Interviewer: The target is a plant inositol-1-monophosphatase: MAENDSLPEFLTIAVDAAKKAGEIIRKGFYQTKHVEHKGQVDLVTETDKACEDLIFNHLRQHFPKHKFIGEETTAACGATELTDGATWIVDPLDGTTNFVHGFPFVCVSIGLTIGKVPKVGVVYNPIMDELFTGIHGKGAFLNGKPIKVSSQSELVKSLLVTEVLMHLKYLIS

The starting binder is a nanobody, numbered sequentially along its chain: QVQLQESGGGLVQAGGSLRLSCAASGSIASARSITWYRQAPGKQREWVATMLPSGIILYASSVEGRFTLSRDNAKNTVYLQMNSLKPEDTAVYYCNLSKDDESYWGQGTQVTVSS

The predicted pose of the binder on its target:
Amino acid sequence: MAENDSLPEFLTIAVDAAKKAGEIIRKGFYQTKHVEHKGQVDLVTETDKACEDLIFNHLRQHFPKHKFIGEETTAACGATELTDGATWIVDPLDGTTNFVHGFPFVCVSIGLTIGKVPKVGVVYNPIMDELFTGIHGKGAFLNGKPIKVSSQSELVKSLLVTEVLMHLKYLIS
Amino acid sequence: QVQLQESGGGLVQAGGSLRLSCAASGSIASARSITWYRQAPGKQREWVATMLPSGIILYASSVEGRFTLSRDNAKNTVYLQMNSLKPEDTAVYYCNLSKDDESYWGQGTQVTVSS
């Protein structure tokens, strides 16, 4: 299959996964006020793993031949090293310190590489309802609106997954 | 190798209640998560509720306050008590168990809520 012709479909499925995981993150996030600090650390860890399971179940159902990199519990062949095959890289809950302390700068991140080149990127902040998306060669978007990227716009398009993740981490830090 | 079997679905009038069961063929005590999903005809599968290992239960906004997830480890069974049912709750309900890096699904049970 020509993978570049499928990038819009890959993005659509990844956005759906991110939004579904986002609801779980949102619910866990607001539970932190009802547990002691020790329980808050457990809650973030458990929420992280539940989101990872949901995302991989969703992506694997649609893309059974793709590879997946996340925490050890969901590692595919070559989990410690990126290969040339279509590979999903998932951070199911970024911003765990913010999660524990009730700061709204948390997100789920889903990226796809093909030939070790970032092709699709999704970063979703479920607390602020901010959806960052990108497809290689088509730029980056926030809630469907184009994002202006300052000094490295052409390089950003070729490294979209990394740029989307770095932009969100910049906003969250 | 855990097998899940949902039961307790059926036809009920709006405002009524149903209790769904999900019987597992193995221990659920060590499950990483226990989740209910539902899927109405022509729609994508929707998250309903998840029980975390700590016992904390997270509910989707659409069901919070009306549905209660619980479990009986001695019977290896998970329950979804559904109260104040609405026609919008009509769907096939699926139980999912995440255990030992494996994901197990039941075949689903139909819930139909008539107005």

How does it sit?

Designer: Every structure and binding outcome here is computed, and none is measured. The nanobody lies across a mostly helical surface. Its CDR2 loop meets target Glu46 through Leu52, Pro53 and Ser54, and target Lys27 through Leu58 and Tyr59. Framework Trp47 covers target Glu23, Ile24 and Lys27. In CDR1, Arg32 rests against target Lys49 and Thr73, while CDR3 hydrogen-bonds to target Asp53 and Asn57.

Interviewer: What does the binder mutation Ser30Asp do?

Designer: Ser30, in CDR1, has no lasting target contact. Predicted binding is about the same, so the baseline stays. Aspartate finds no partner either.

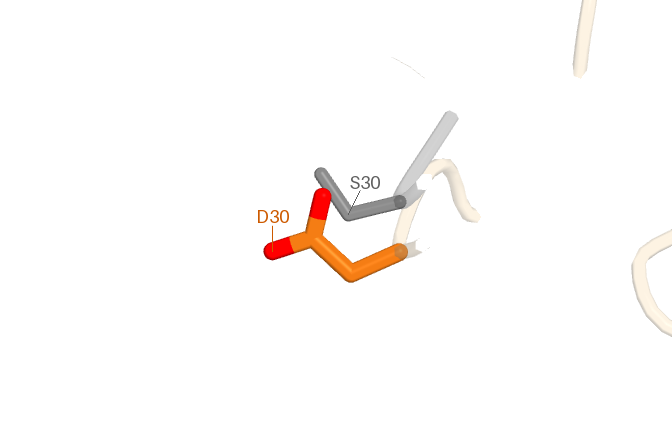
Ser30Asp has no target residue near enough to draw; close-ups show old side chains in gray, new ones in orange and target residues in blue. In every panel, a dashed line is a polar contact in that particular model; a bond that most other predictions lack is treated as absent in the text.

Interviewer: And Ser54Tyr, in CDR2?

Designer: Ser54 hydrogen-bonds to target Glu46, with a backbone bond as well. The mutation is predicted to impair binding severely, and the nanobody can no longer be placed reliably. A bulky ring probably cannot fit where serine bonds at close range.

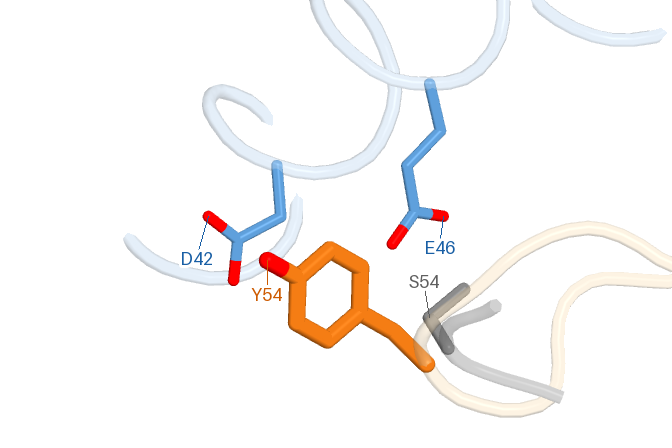
Ser54Tyr is overlaid on the earlier pose beside target Asp42 and Glu46.

Interviewer: What about Ile57Val?

Designer: This CDR2 isoleucine makes no steady contact. The modelled interface improves, and Val57 joins the baseline. Valine has no partner either, but binder Ser33 gains a hydrogen bond to target Asp53, while Trp47 leaves target Lys27. The smaller side chain may let the nanobody settle differently.

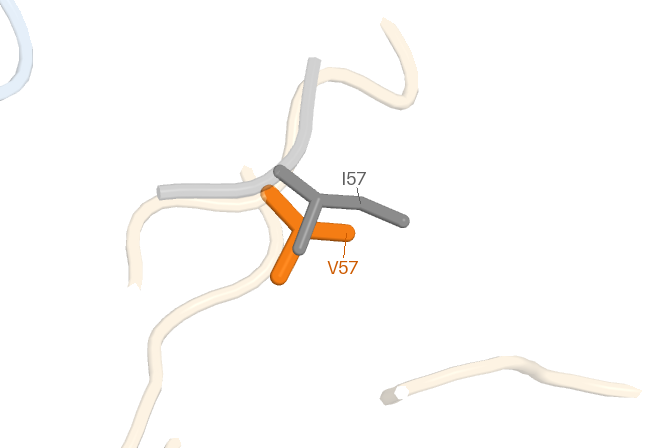
Ile57Val is shown with no target residue in drawing range.

Interviewer: How does Pro53Ala fare?

Designer: Pro53 lies against target Glu46. Expected affinity hardly changes, so proline stays. Alanine keeps that contact, suggesting the ring is dispensable, and binder Trp47 touches target Lys27 again.

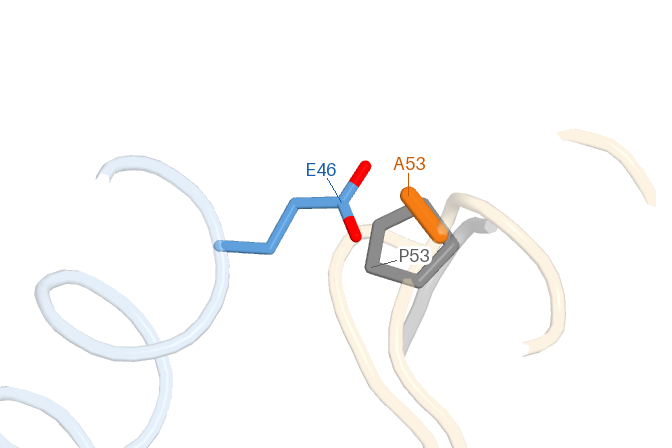
Pro53Ala is shown beside target Glu46.

Interviewer: And Tyr59Asp, further along CDR2?

Designer: In this baseline, Tyr59 only grazes target Lys27. Predicted binding is stronger, and Asp59 is kept. It makes a backbone hydrogen bond and a salt bridge with that lysine, although binder Ser61 loses its bond there. Pairing opposite charges probably outweighs the loss.

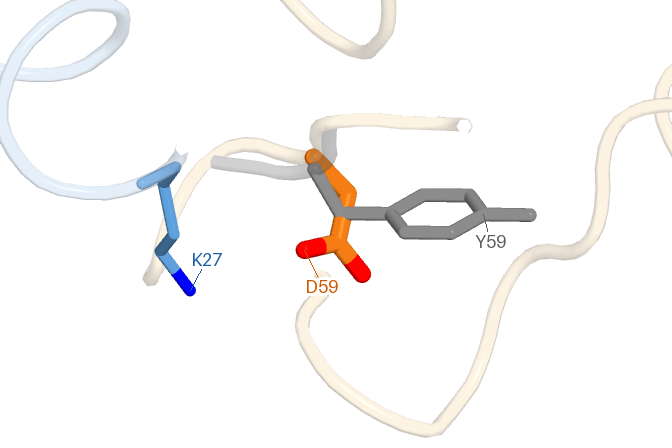
Tyr59Asp is shown beside target Lys27.

Interviewer: What happens with Pro53Arg?

Designer: Proline still leans on target Glu46. The modelled interface deteriorates, so the variant is dropped. Despite its complementary charge, arginine merely brushes the glutamate; it may be too long to pair from here.

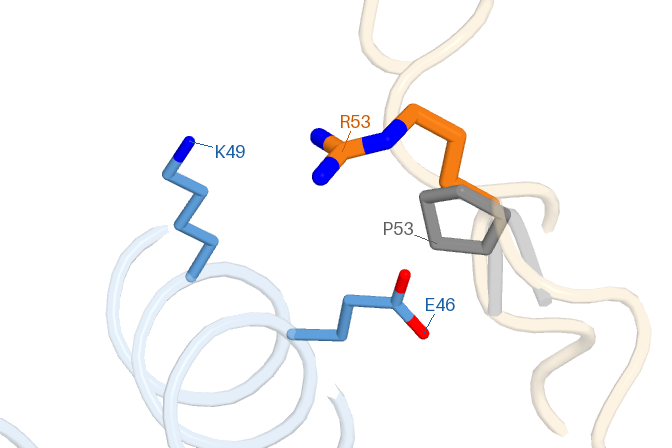
Pro53Arg appears with target Glu46 and Lys49.

Interviewer: And Pro53Ala, now with Asp59 present?

Designer: It replaces the same proline against target Glu46. Predicted binding is essentially unchanged, as is the baseline. Alanine touches the glutamate only lightly, so close packing here seems to matter little.

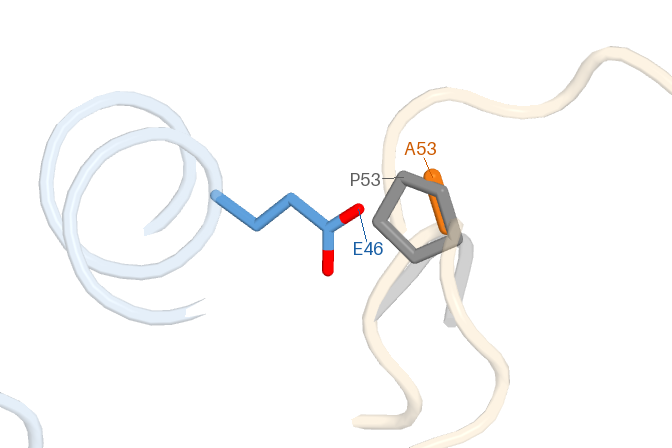
Pro53Ala appears next to target Glu46.

Interviewer: What about Ser30Asp, Ser33Thr and Pro53Ala together?

Designer: Ser30 has no steady partner, Ser33 in CDR1 hydrogen-bonds to target Asp53, and Pro53 contacts target Glu46. The combination is expected to enhance affinity, and all three enter the baseline. Asp30 remains unengaged, Ala53 rests on the glutamate, and Thr33 keeps the hydrogen bond while adding contact with target Ala50. Threonine's extra methyl is a plausible contributor, but no variant tests it alone, so the credit belongs to the set.

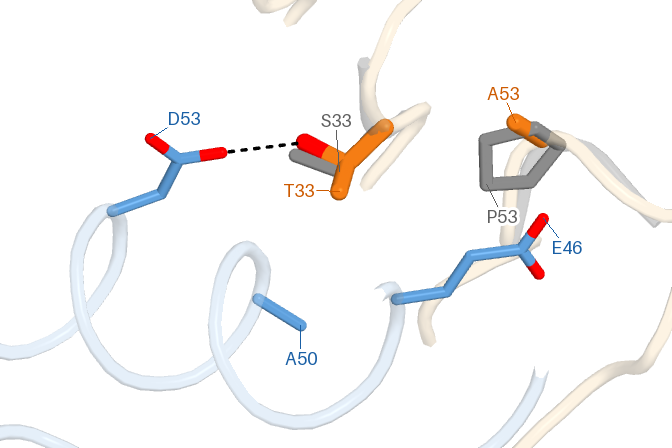
Ser33Thr and Pro53Ala are shown with target Glu46, Ala50 and Asp53.

Interviewer: In CDR3, what does Ser103Glu do?

Designer: Ser103 hydrogen-bonds to target Asn57. Predicted binding is much weaker, so serine stays. Glutamate gives up that bond and brings negative charge near target Asp53. Binder Arg32 also loses contacts it has in this baseline: salt bridges to target Glu52 and Asp53, and a bond to the backbone of target Lys49. Repulsion probably unsettles the whole patch.

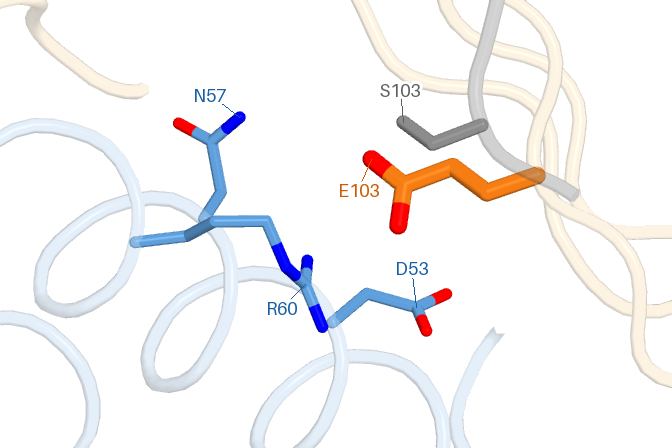
Ser103Glu appears with target Asp53, Asn57 and Arg60.

Interviewer: And Asp59Thr?

Designer: Asp59 holds target Lys27 through a salt bridge and a backbone hydrogen bond. This is expected to reduce affinity, and aspartate remains. Threonine retains the backbone bond and binder Ser61 regains its bond to the lysine, but the salt bridge is gone. That supports a role for the negative charge.

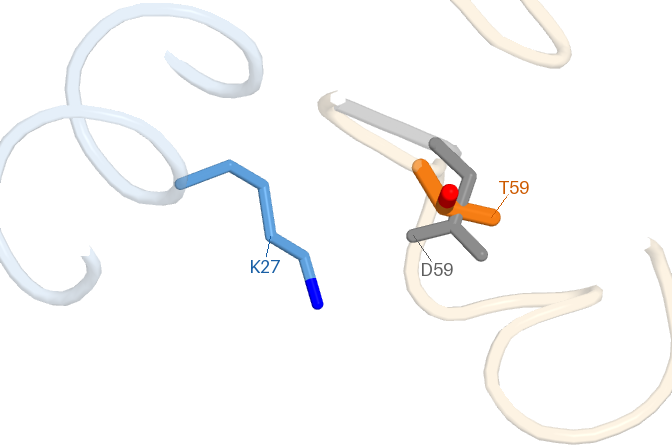
Asp59Thr is shown beside target Lys27.

Interviewer: What about its neighbour, with Leu58His?

Designer: Leu58 nestles against target Lys27 and Gly28. The modelled interface deteriorates sharply, with no dependable pose from which to read contacts. Glycine leaves the helix surface open to close nonpolar packing, which likely suits leucine better than a rigid, polar ring.

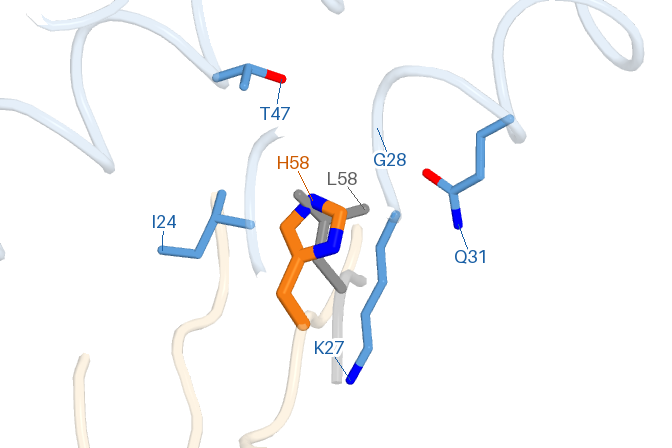
Leu58His appears with target Ile24, Lys27, Gly28, Gln31 and Thr47.

Interviewer: How does Asp101Gly fare?

Designer: Asp101, in CDR3, has no persistent target contact. The mutation is predicted to improve binding and is carried forward. Glycine adds no contact, and binder Arg45 loses a backbone hydrogen bond to target Lys20, so the contacts don't explain the gain. Removing negative charge near an acidic surface might help, as might a more flexible loop.

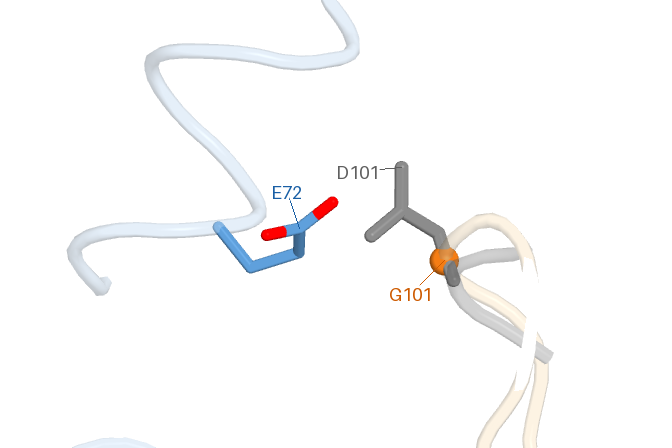
Asp101Gly is shown with target Glu72.

Interviewer: Back in CDR1, what about Arg32Lys?

Designer: Arg32 now forms salt bridges with target Glu52, Asp53 and Glu72, lies along target Lys49 and hydrogen-bonds to its backbone. Predicted binding is weaker, so arginine stays. Lysine retains only the packing. Elsewhere, binder Tyr37 loses a bond to target Asn57, while Arg45 regains its bond to target Lys20. Charge alone seems insufficient: arginine's broad guanidinium group can engage more partners than lysine's amine.

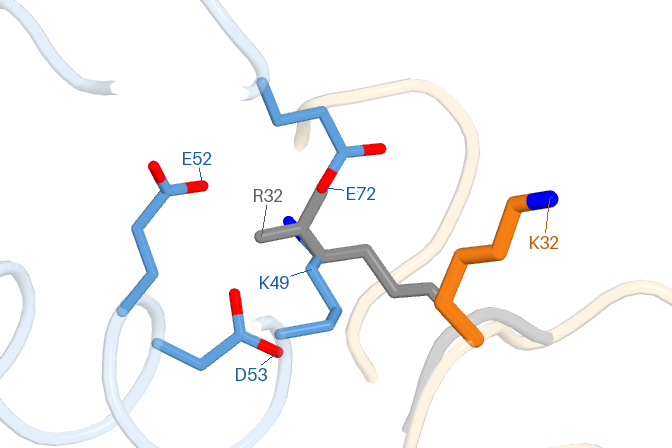
Arg32Lys appears with target Lys49, Glu52, Asp53 and Glu72.

Interviewer: And Ser54Arg, Ile56Leu and Asp59Glu together, all in CDR2?

Designer: Ser54 bonds to target Glu46, Ile56 rests on target Gln31, and Asp59 pairs with target Lys27. The variant is expected to reduce affinity greatly and is set aside. Arg54 forms salt bridges with target Asp42 and Glu46, but Leu56 only skims target Gln31 and Leu43, and Glu59 scarcely meets the lysine. Binder Arg32 and Ser61 lose hydrogen bonds to target Lys49 and Glu23, respectively. The new bridges may come at the expense of overall fit, though no single mutation can be blamed.

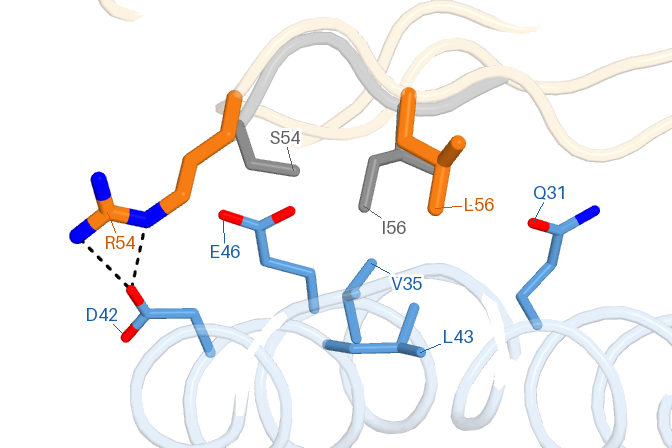
Ser54Arg and Ile56Leu appear with target Gln31, Val35, Asp42, Leu43 and Glu46.

Interviewer: What does Arg32Met do?

Designer: It replaces the arginine spanning target Lys49, Glu52, Asp53 and Glu72. The modelled interface deteriorates, and the baseline stands. Methionine makes no stable contact, and binder Thr33 lets go of target Ala50 and Asp53, although Ser98 gains a backbone bond to target Lys49. An uncharged chain apparently cannot hold this acidic cluster.

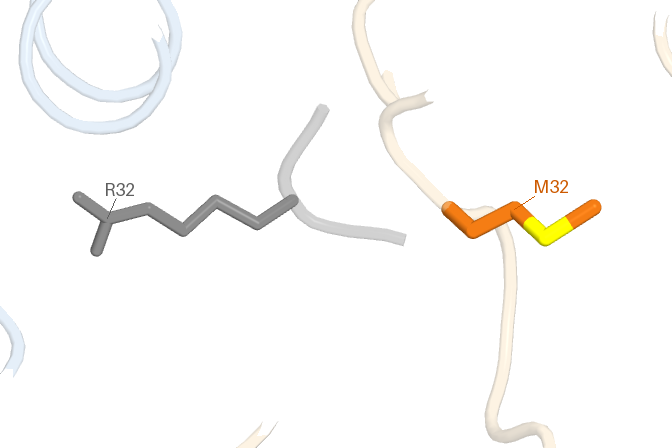
Arg32Met is shown with the old binder overlaid on the new pose and no target residue in drawing range.

Interviewer: And Arg32His?

Designer: Arginine starts with the same salt bridges and grip on target Lys49. Histidine is predicted to impair binding and is not kept. Only packing against that lysine survives, probably because histidine is shorter and mostly neutral.

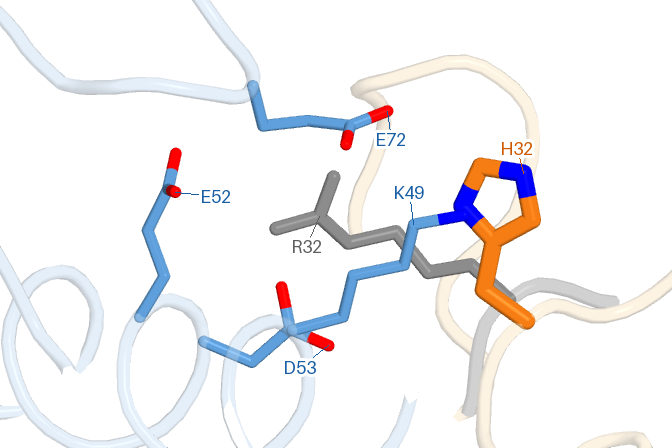
Arg32His appears with target Lys49, Glu52, Asp53 and Glu72.

Interviewer: Which design comes out best overall?

Designer: The one carrying Ser30Asp, Ser33Thr, Pro53Ala, Ile57Val, Tyr59Asp and Asp101Gly: QVQLQESGGGLVQAGGSLRLSCAASGSIADARTITWYRQAPGKQREWVATMLASGIVLDASSVEGRFTLSRDNAKNTVYLQMNSLKPEDTAVYYCNLSKDGESYWGQGTQVTVSS

Its predicted binding is far stronger than the starting design's, and its interface is modelled with confidence.

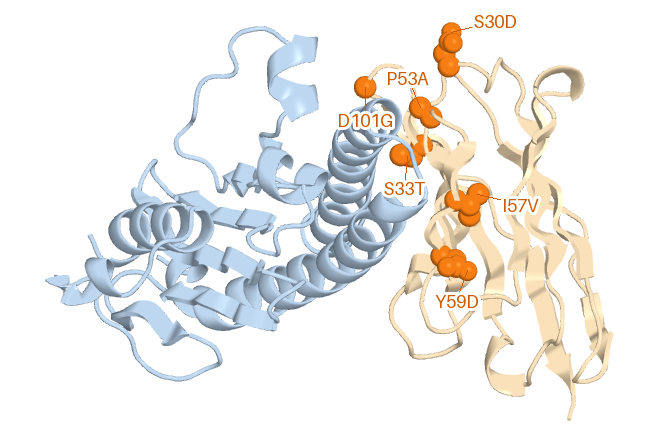
The final complex shows the target in pale blue, the binder in pale orange and the changed side chains as orange spheres.

Interviewer: So what does this target want from a binder?

Designer: The predictions favor precisely placed charges: arginine at binder position 32 for target Glu52, Asp53 and Glu72, and aspartate at 59 for target Lys27. They favor nonpolar leucine at 58 against the helix, and small hydrogen-bonding serines at 54 and 103 for target Glu46 and Asn57. Compact proline or alanine suits 53, and threonine fits 33 as part of a combination. Valine at 57 and glycine at 101 appear to help indirectly. Framework Trp47 and Glu64 add packing and a salt bridge, though neither is varied.

The predictions argue against bulky residues at 53 or 54, histidine at 58, negative charge at 103 beside target Asp53, and replacing Arg32, even with lysine.